The target was a bacterial DUF1905 domain-containing protein: VLKMPQVVCSVGEIFPGMHCLWVPDETVNSFGKQKRVIATAAKLQWHCAFNKSKTHGYYIYLNKEKFKELNLKNGSKIKIDFKADTTDLQ

The starting nanobody, numbered sequentially rather than by an antibody scheme, was: QVKLEESGGGLVQAGGSLRLSCAASGSISGIATMGWFRQAPGKEREFVADIAIEGDYTYYADSVKGRFTIYRDNYKNTVYLQMNSLKPEDTAVYYCNAQDPSYGIDYWGQGTQVTVSS

Folding the sequences together gives this model.
């Protein structure tokens, strides 16, 4: 089986107005306890974190600016490359 | 860093009411939700309620729906939990929680004891 570098995430909302990318469980599990990641989609790259929802699986939160920049629609899919973010939080 | 200070706990008779408060301070701009969890002796910490910092969205555990109300005062960066029709089963330490999903960080208060006597 070919190992794909990109992950297909579904666009959604945790609740109305709180945009997110739903991340497959196996993707998050492959990072172990590492929650902070760098996501890459098309031309954009940003720091983010895997979060666990109360009612669904894991997600990456998107603020309104990032949601607009990625030109996303709820229910659509987007390919994301994730890598561990080992930078220190200040 | 975010600091959470809970208050409002205490001893109350079954059927009574209490209001918990949680004041947030520090670097709070990244906080997306605040809420309450509780932990009774010998049990795991369980979700009670949360509220989005922007918009009108709230969410409650089934065990408290209709009895508890969460709301906020954005001027003071404070979240409240109004607890009505209290039952002995509500006895627990109540913890304020704030979530910064951009960094995947949960912040917790030190907890406030709620004891409901029969």
């Amino acid at each position: 089986v070919l190992k794909m570098p990109q992950v297909v995430c579904s666009v959604g909302e945790i609740f109305p107005g709180m945009h997110c990318l739903w991340v497959p469980d196996e993707t998050v599990n492959s990072f172990g306890k590492q929650k902070r990641v760098i996501a890459t989609a098309a031309k954009l790259q940003w720091h983010c974190a895997f979060n666990k929802s109360k009612t669904h699986g894991y997600y990456i939160y998107l603020n309104k600016e990032k949601f607009k920049e990625l030109n996303l629609k709820n229910g659509s899919k987007i390919k994301i490359d994730f890598k561990a973010d080992t930078t220190d939080l200040q | 860093q975010v600091k959470l200070e809970e208050s409002g706990g205490g001893l109350v008779q079954a059927g009574g009411s209490l209001r918990l408060s949680c004041a947030a301070s520090g670097s709070i701009s990244g906080i997306a939700t605040m809420g309450w969890f509780r932990q009774a002796p010998g049990k795991e910490r369980e979700f009670v309620a949360d509220i989005a910092i922007e918009g009108d969205y709230t969410y409650y555990a089934d065990s408290v729906k209709g009895r508890f109300t969460i709301y906020r005062d954005n001027y003071k960066n404070t979240v409240y939990l109004q607890m009505n029709s209290l039952k002995p089963e509500d006895t627990a330490v109540y913890y304020c929680n704030a979530q910064d999903p951009s960094y995947g960080i949960d912040y917790w208060g030190q907890g406030t004891q709620v004891t409901v006597s029969s």

Nothing here was measured: every structure and every effect on binding came from a computational prediction.

## Step 1: Y59T and P101A

Together, Y59T and P101A left the nanobody a much weaker predicted binder. Its CDR2 Tyr59 had only grazed target Lys54 and Thr55, whereas Pro101 in CDR3 had rested against target Met18 and Tyr61, with a backbone hydrogen bond to Asn51. The variant could not be placed reliably. Losing the proline seemed the likelier cause, but the pair did not isolate it.

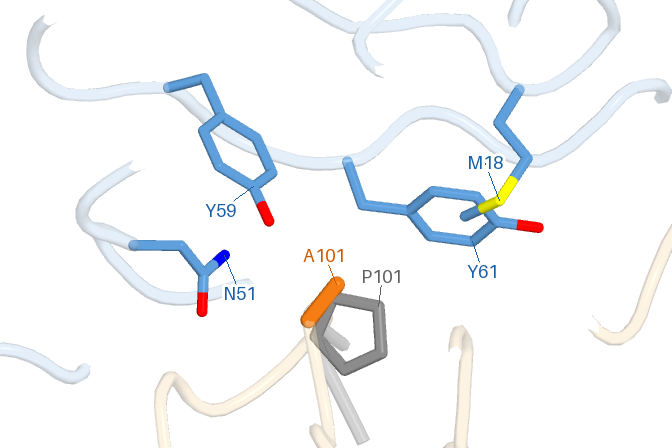
P101A beside target Met18, Asn51, Tyr59 and Tyr61, with the old side chain gray, the new one orange and target residues blue. The close-ups each come from a single predicted structure, whose polar contacts are dashed; the discussion ignores those that don't recur across predictions.

## Step 2: A32L

Variant A32L showed a gain in predicted affinity. In CDR1, the alanine had touched target Met18, while the leucine lay against Tyr61. Its longer nonpolar side chain presumably reached aromatic surface that a methyl group could not. This design became the incumbent, the one to build on and to beat.

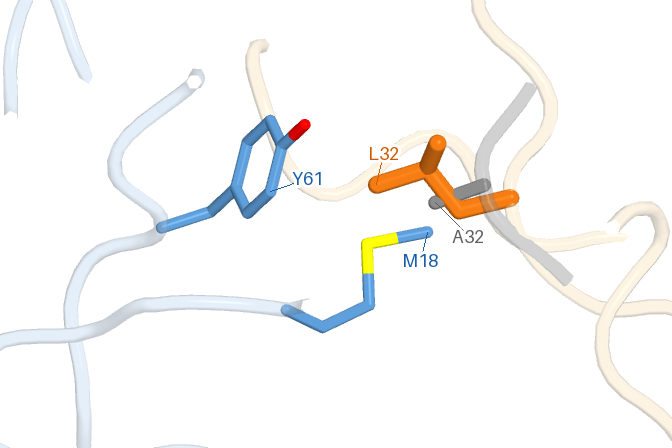
A32L with target Met18 and Tyr61.

## Step 3: A52D

A52D greatly destabilized the modelled complex. Ala52 in CDR2 had sat against target Phe15; the aspartate lost that contact and only brushed Met18. Nearby, binder Tyr57 picked up target Pro16, and binder Tyr59 traded Thr55 for Phe15. In this setting, those gains apparently could not pay for a charge beside nonpolar side chains.

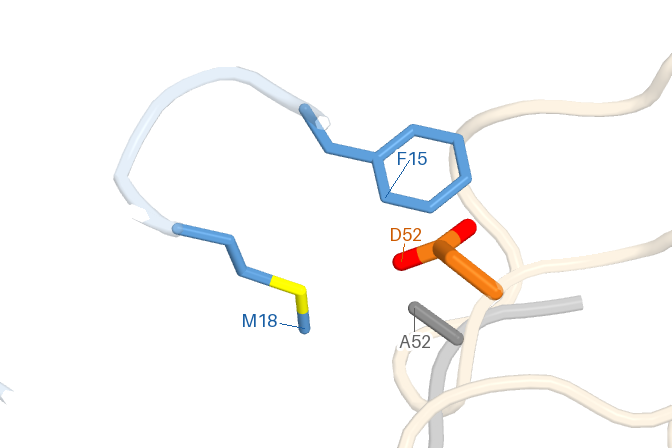
A52D with target Phe15 and Met18.

## Step 4: Y57E

With Y57E in place, the target was predicted to be engaged far less well than by the incumbent. This CDR2 tyrosine had leaned on target Phe15, and with glutamate no dependable binding mode emerged. A flexible, charged side chain was probably a poor substitute for contact between aromatic rings.

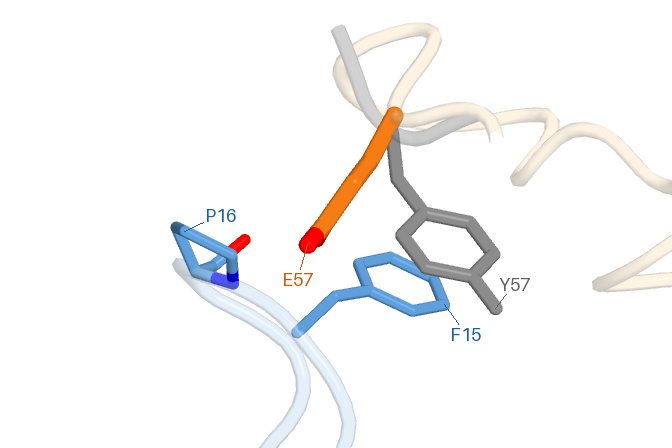
Y57E laid onto the earlier design's pose, beside target Phe15 and Pro16.

## Step 5: P101M

Relative to the incumbent, P101M was expected to bind far worse. The proline had supplied a backbone hydrogen bond to target Asn51 and contact with Tyr61; methionine left the docking uncertain. Since methionine is also nonpolar, this suggested that the shape or rigidity of the proline ring mattered.

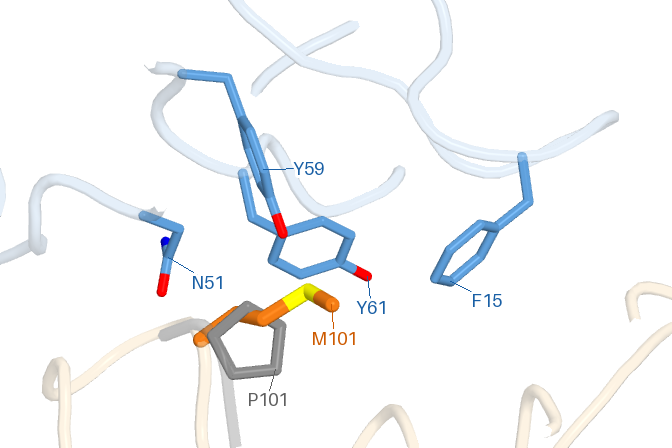
P101M among target Phe15, Asn51, Tyr59 and Tyr61.

## Step 6: T33I

T33I made the nanobody a stronger binder in the prediction. In CDR1, threonine had contacted target Phe15; isoleucine kept that and added Met18, while binder Tyr57 gained target Pro16. Both side chains branch at the beta carbon, so the replacement plausibly preserved the local shape while exchanging a hydroxyl for more hydrocarbon. It joined A32L in the incumbent.

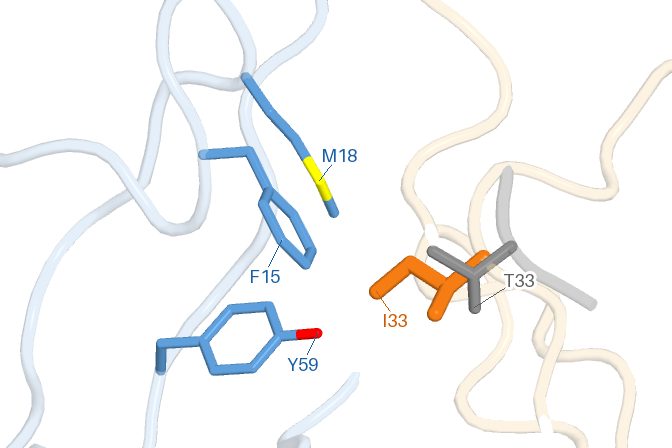
T33I with target Phe15, Met18 and Tyr59.

## Step 7: L32F and I33L

The variant carrying L32F and I33L suffered a large loss in computed affinity. In the incumbent, Leu32 now reached target Met18 as well as Tyr61, but phenylalanine kept only Met18. Leucine at 33 held Phe15 and gave up Met18, and binder Tyr57 lost Pro16. Both replacements were hydrophobic, so fit seemed to count alongside greasiness, though neither could be blamed alone.

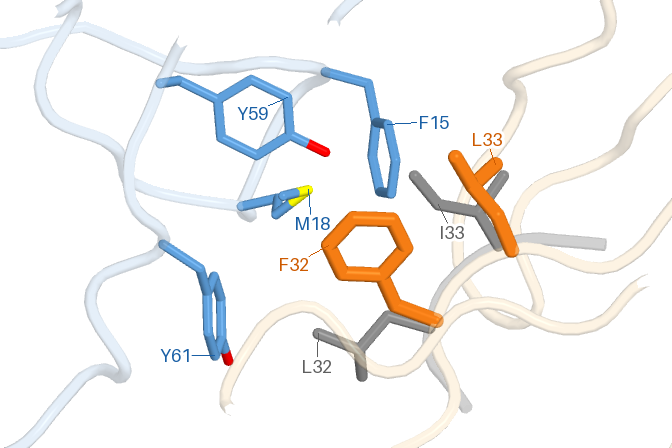
L32F and I33L with target Phe15, Met18, Tyr59 and Tyr61.

## Step 8: A52D and D56G

A52D combined with D56G stabilized the predicted complex. Where alanine had met only target Phe15, Asp52 met Met18 too; position 56, also in CDR2, made no lasting contact before or after. Binder Asp50 and Tyr59 both gained Phe15, although Leu32 lost Met18 and binder Tyr59 lost Thr55.

Why did A52D fare differently from step 3? Glycine may have loosened the loop or relieved repulsion between nearby aspartates, but Ile33 had also arrived in the meantime, so the cause remained open. Both replacements were carried forward.

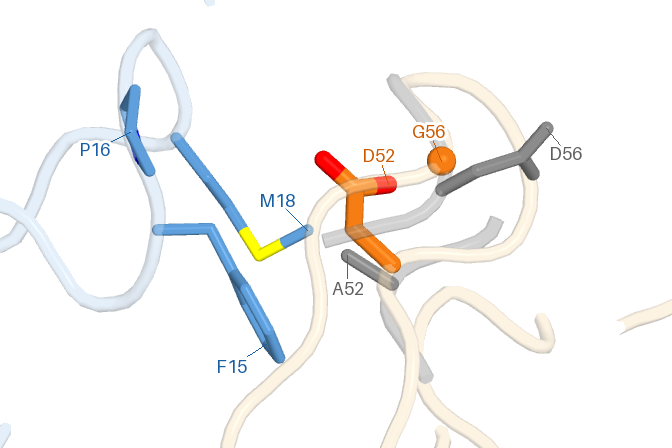
A52D and D56G with target Phe15, Pro16 and Met18.

## Step 9: P101G

With P101G, the modelled hold on the target was far poorer than the incumbent's. The proline's contacts with target Asn51 and Tyr61 gave way to an unresolved interface. Glycine removes the ring and frees the backbone, and either change could have unsettled CDR3.

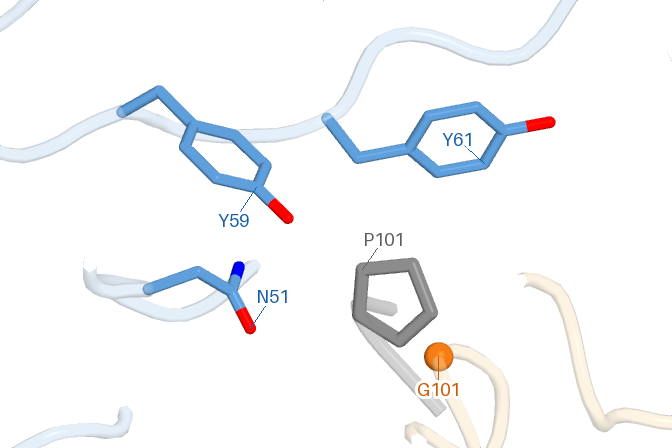
P101G laid onto the earlier design's pose, near target Asn51, Tyr59 and Tyr61.

## Step 10: I33R

Compared with the incumbent, I33R was predicted to bind much more weakly. Isoleucine had nestled against target Phe15 and Met18, and the arginine variant found no convincing placement. Its long, charged side chain was probably costly to bury against that nonpolar patch.

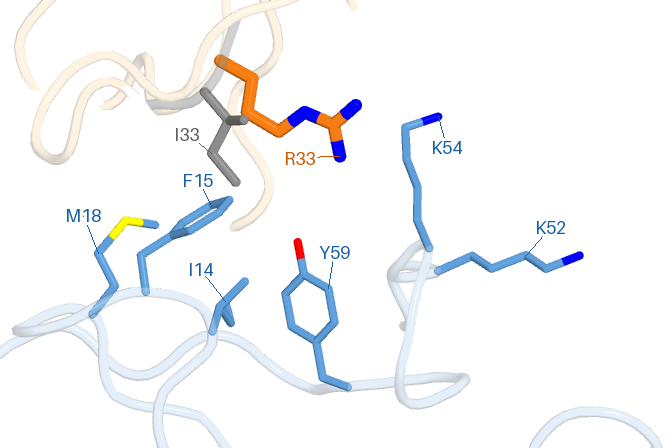
I33R among target Ile14, Phe15, Met18, Lys52, Lys54 and Tyr59.

## Step 11: P101Y

P101Y produced a far weaker computed binder. An aromatic ring might seem a natural partner for target Tyr61, yet neither that contact nor the hydrogen bond to Asn51 could be established, because the binder's position was uncertain. Extra bulk apparently did not make up for proline's compact constraint.

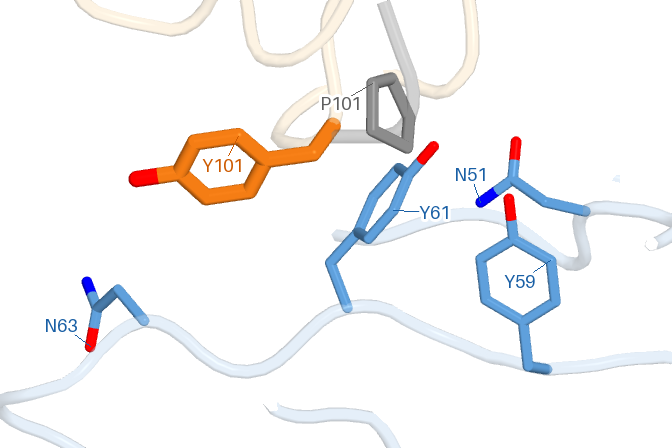
P101Y with target Asn51, Tyr59, Tyr61 and Asn63.

## Step 12: G104L

Variant G104L showed a steep drop in predicted affinity. Gly104 in CDR3 had formed a backbone hydrogen bond to target Lys35, and leucine yielded no trustworthy arrangement. Glycine fits tight spaces and unusual backbone angles, and this site may have needed either property.

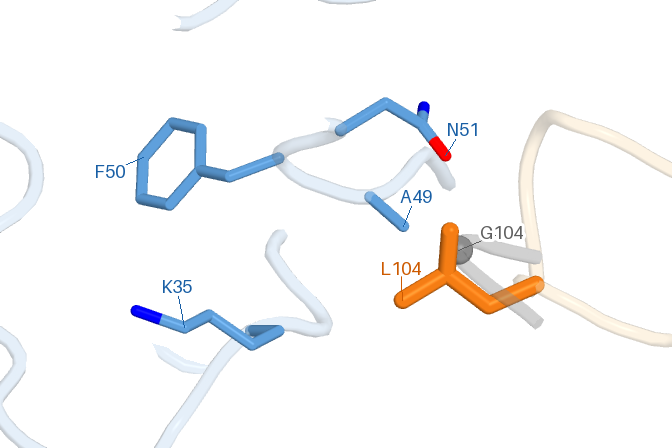
G104L with target Lys35, Ala49, Phe50 and Asn51.

## Step 13: G104I

G104I strongly destabilized the computed complex. The isoleucine did settle against target Lys35, Arg36 and Ala49, but glycine's backbone hydrogen bond to Lys35 was gone. The added side-chain contact seemed to be worth less than a close approach of the backbone.

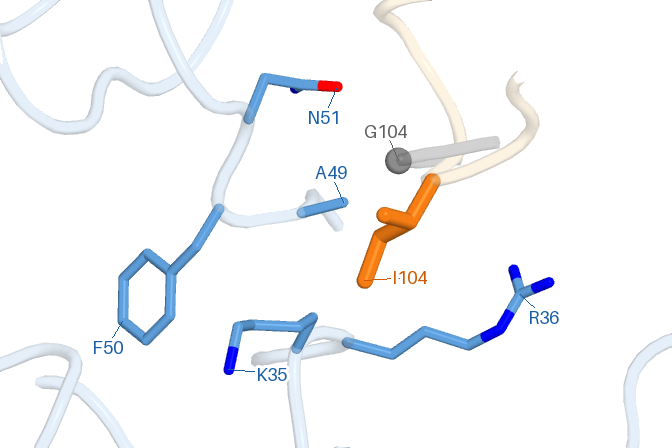
G104I with target Lys35, Arg36, Ala49, Phe50 and Asn51.

## Step 14: P101L and S102G

With P101L and S102G installed, predicted engagement was worse than the incumbent's. Leu101 retained the hydrogen bond to target Asn51 and the contact with Tyr61, and added packing against Asn51 and target Tyr59. Position 102 still skimmed target Cys48 and Ala49 but no longer Tyr61, and binder Asp50 lost Phe15. These contacts did not clearly explain the decline; a more flexible CDR3 was one possibility.

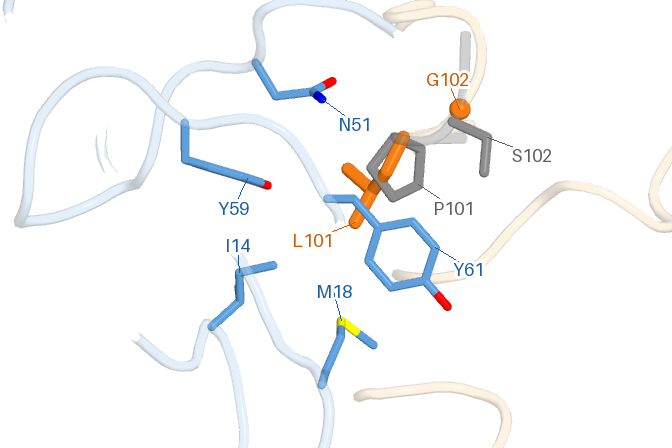
P101L and S102G with target Ile14, Met18, Asn51, Tyr59 and Tyr61.

## Step 15: Q99W and G104S

Against the incumbent, Q99W with G104S was expected to bind far less well. In CDR3, Gln99 had only brushed target Tyr59, while Gly104 had hydrogen-bonded to Lys35. No reliable complex emerged. That fitted the earlier sensitivity at 104, although the bulky tryptophan could equally have been responsible.

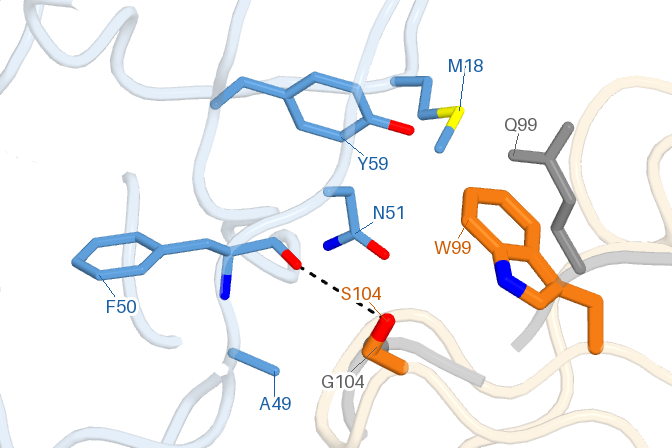
Q99W and G104S with target Met18, Ala49, Phe50, Asn51 and Tyr59.

## Step 16: L32F and I33D

L32F and I33D left the nanobody a much poorer predicted binder. Leu32 had covered target Tyr61, and Ile33 had covered Phe15 and Met18; afterwards, the interface could not be defined. A charge at 33 was a plausible culprit, as with arginine, but Phe32 may have contributed.

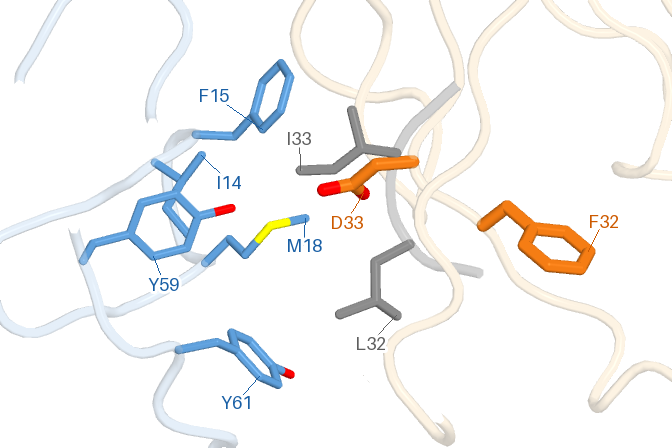
L32F and I33D laid onto the earlier design's pose, near target Ile14, Phe15, Met18, Tyr59 and Tyr61.

## Step 17: D100E

Variant D100E showed essentially no change in predicted affinity. Either acid at this CDR3 position made only glancing contact with target Asn51, so lengthening the side chain while keeping its charge presumably altered little. The incumbent stayed, with Asp100.

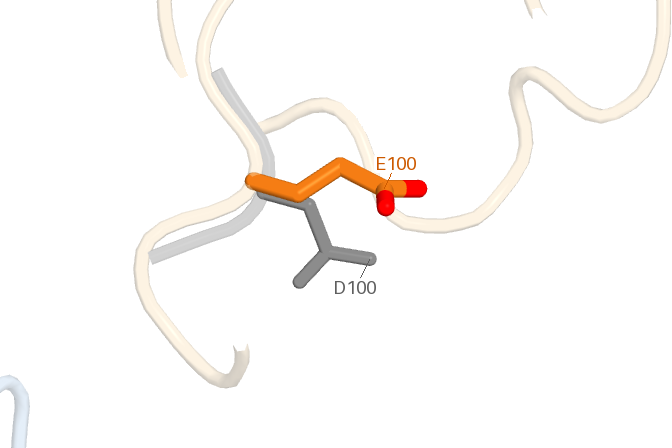
D100E, with no target residue close enough to be drawn.

## The resulting design

The best design was that of step 8, carrying A32L, T33I, A52D and D56G. It was predicted to bind far better than the starting nanobody, with a confidently modelled interface.

Its sequence was: QVKLEESGGGLVQAGGSLRLSCAASGSISGILIMGWFRQAPGKEREFVADIDIEGGYTYYADSVKGRFTIYRDNYKNTVYLQMNSLKPEDTAVYYCNAQDPSYGIDYWGQGTQVTVSS

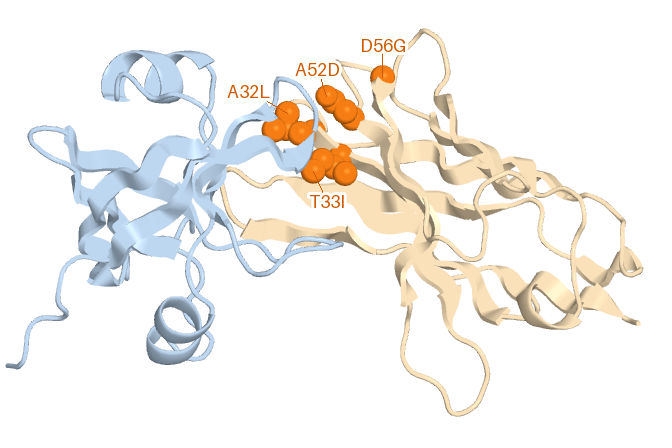
The whole final complex, with the target pale blue, the binder pale orange and side chains that differ from the start as orange spheres.

So what did this target want? The predictions favored well-fitted nonpolar cover for its Phe15, Met18 and Tyr61, supplied by aliphatic Leu32 and Ile33 and aromatic Tyr57 on the binder. Asp52 was favored only in the company of Gly56 and Ile33. In CDR3, they favored rigid Pro101 and small Gly104, whose backbones hydrogen-bonded to target Asn51 and Lys35.

Binder Phe47, Asp50 and Tyr59 gathered around target Lys54, with Asp50 forming a salt bridge, and binder Tyr103 met target Leu89, though none of these was tested on its own. What the predictions argued against was charge at binder positions 33 or 57, phenylalanine at 32 paired with leucine at 33, and giving up Pro101 or Gly104, even for a side chain that touched more of the target.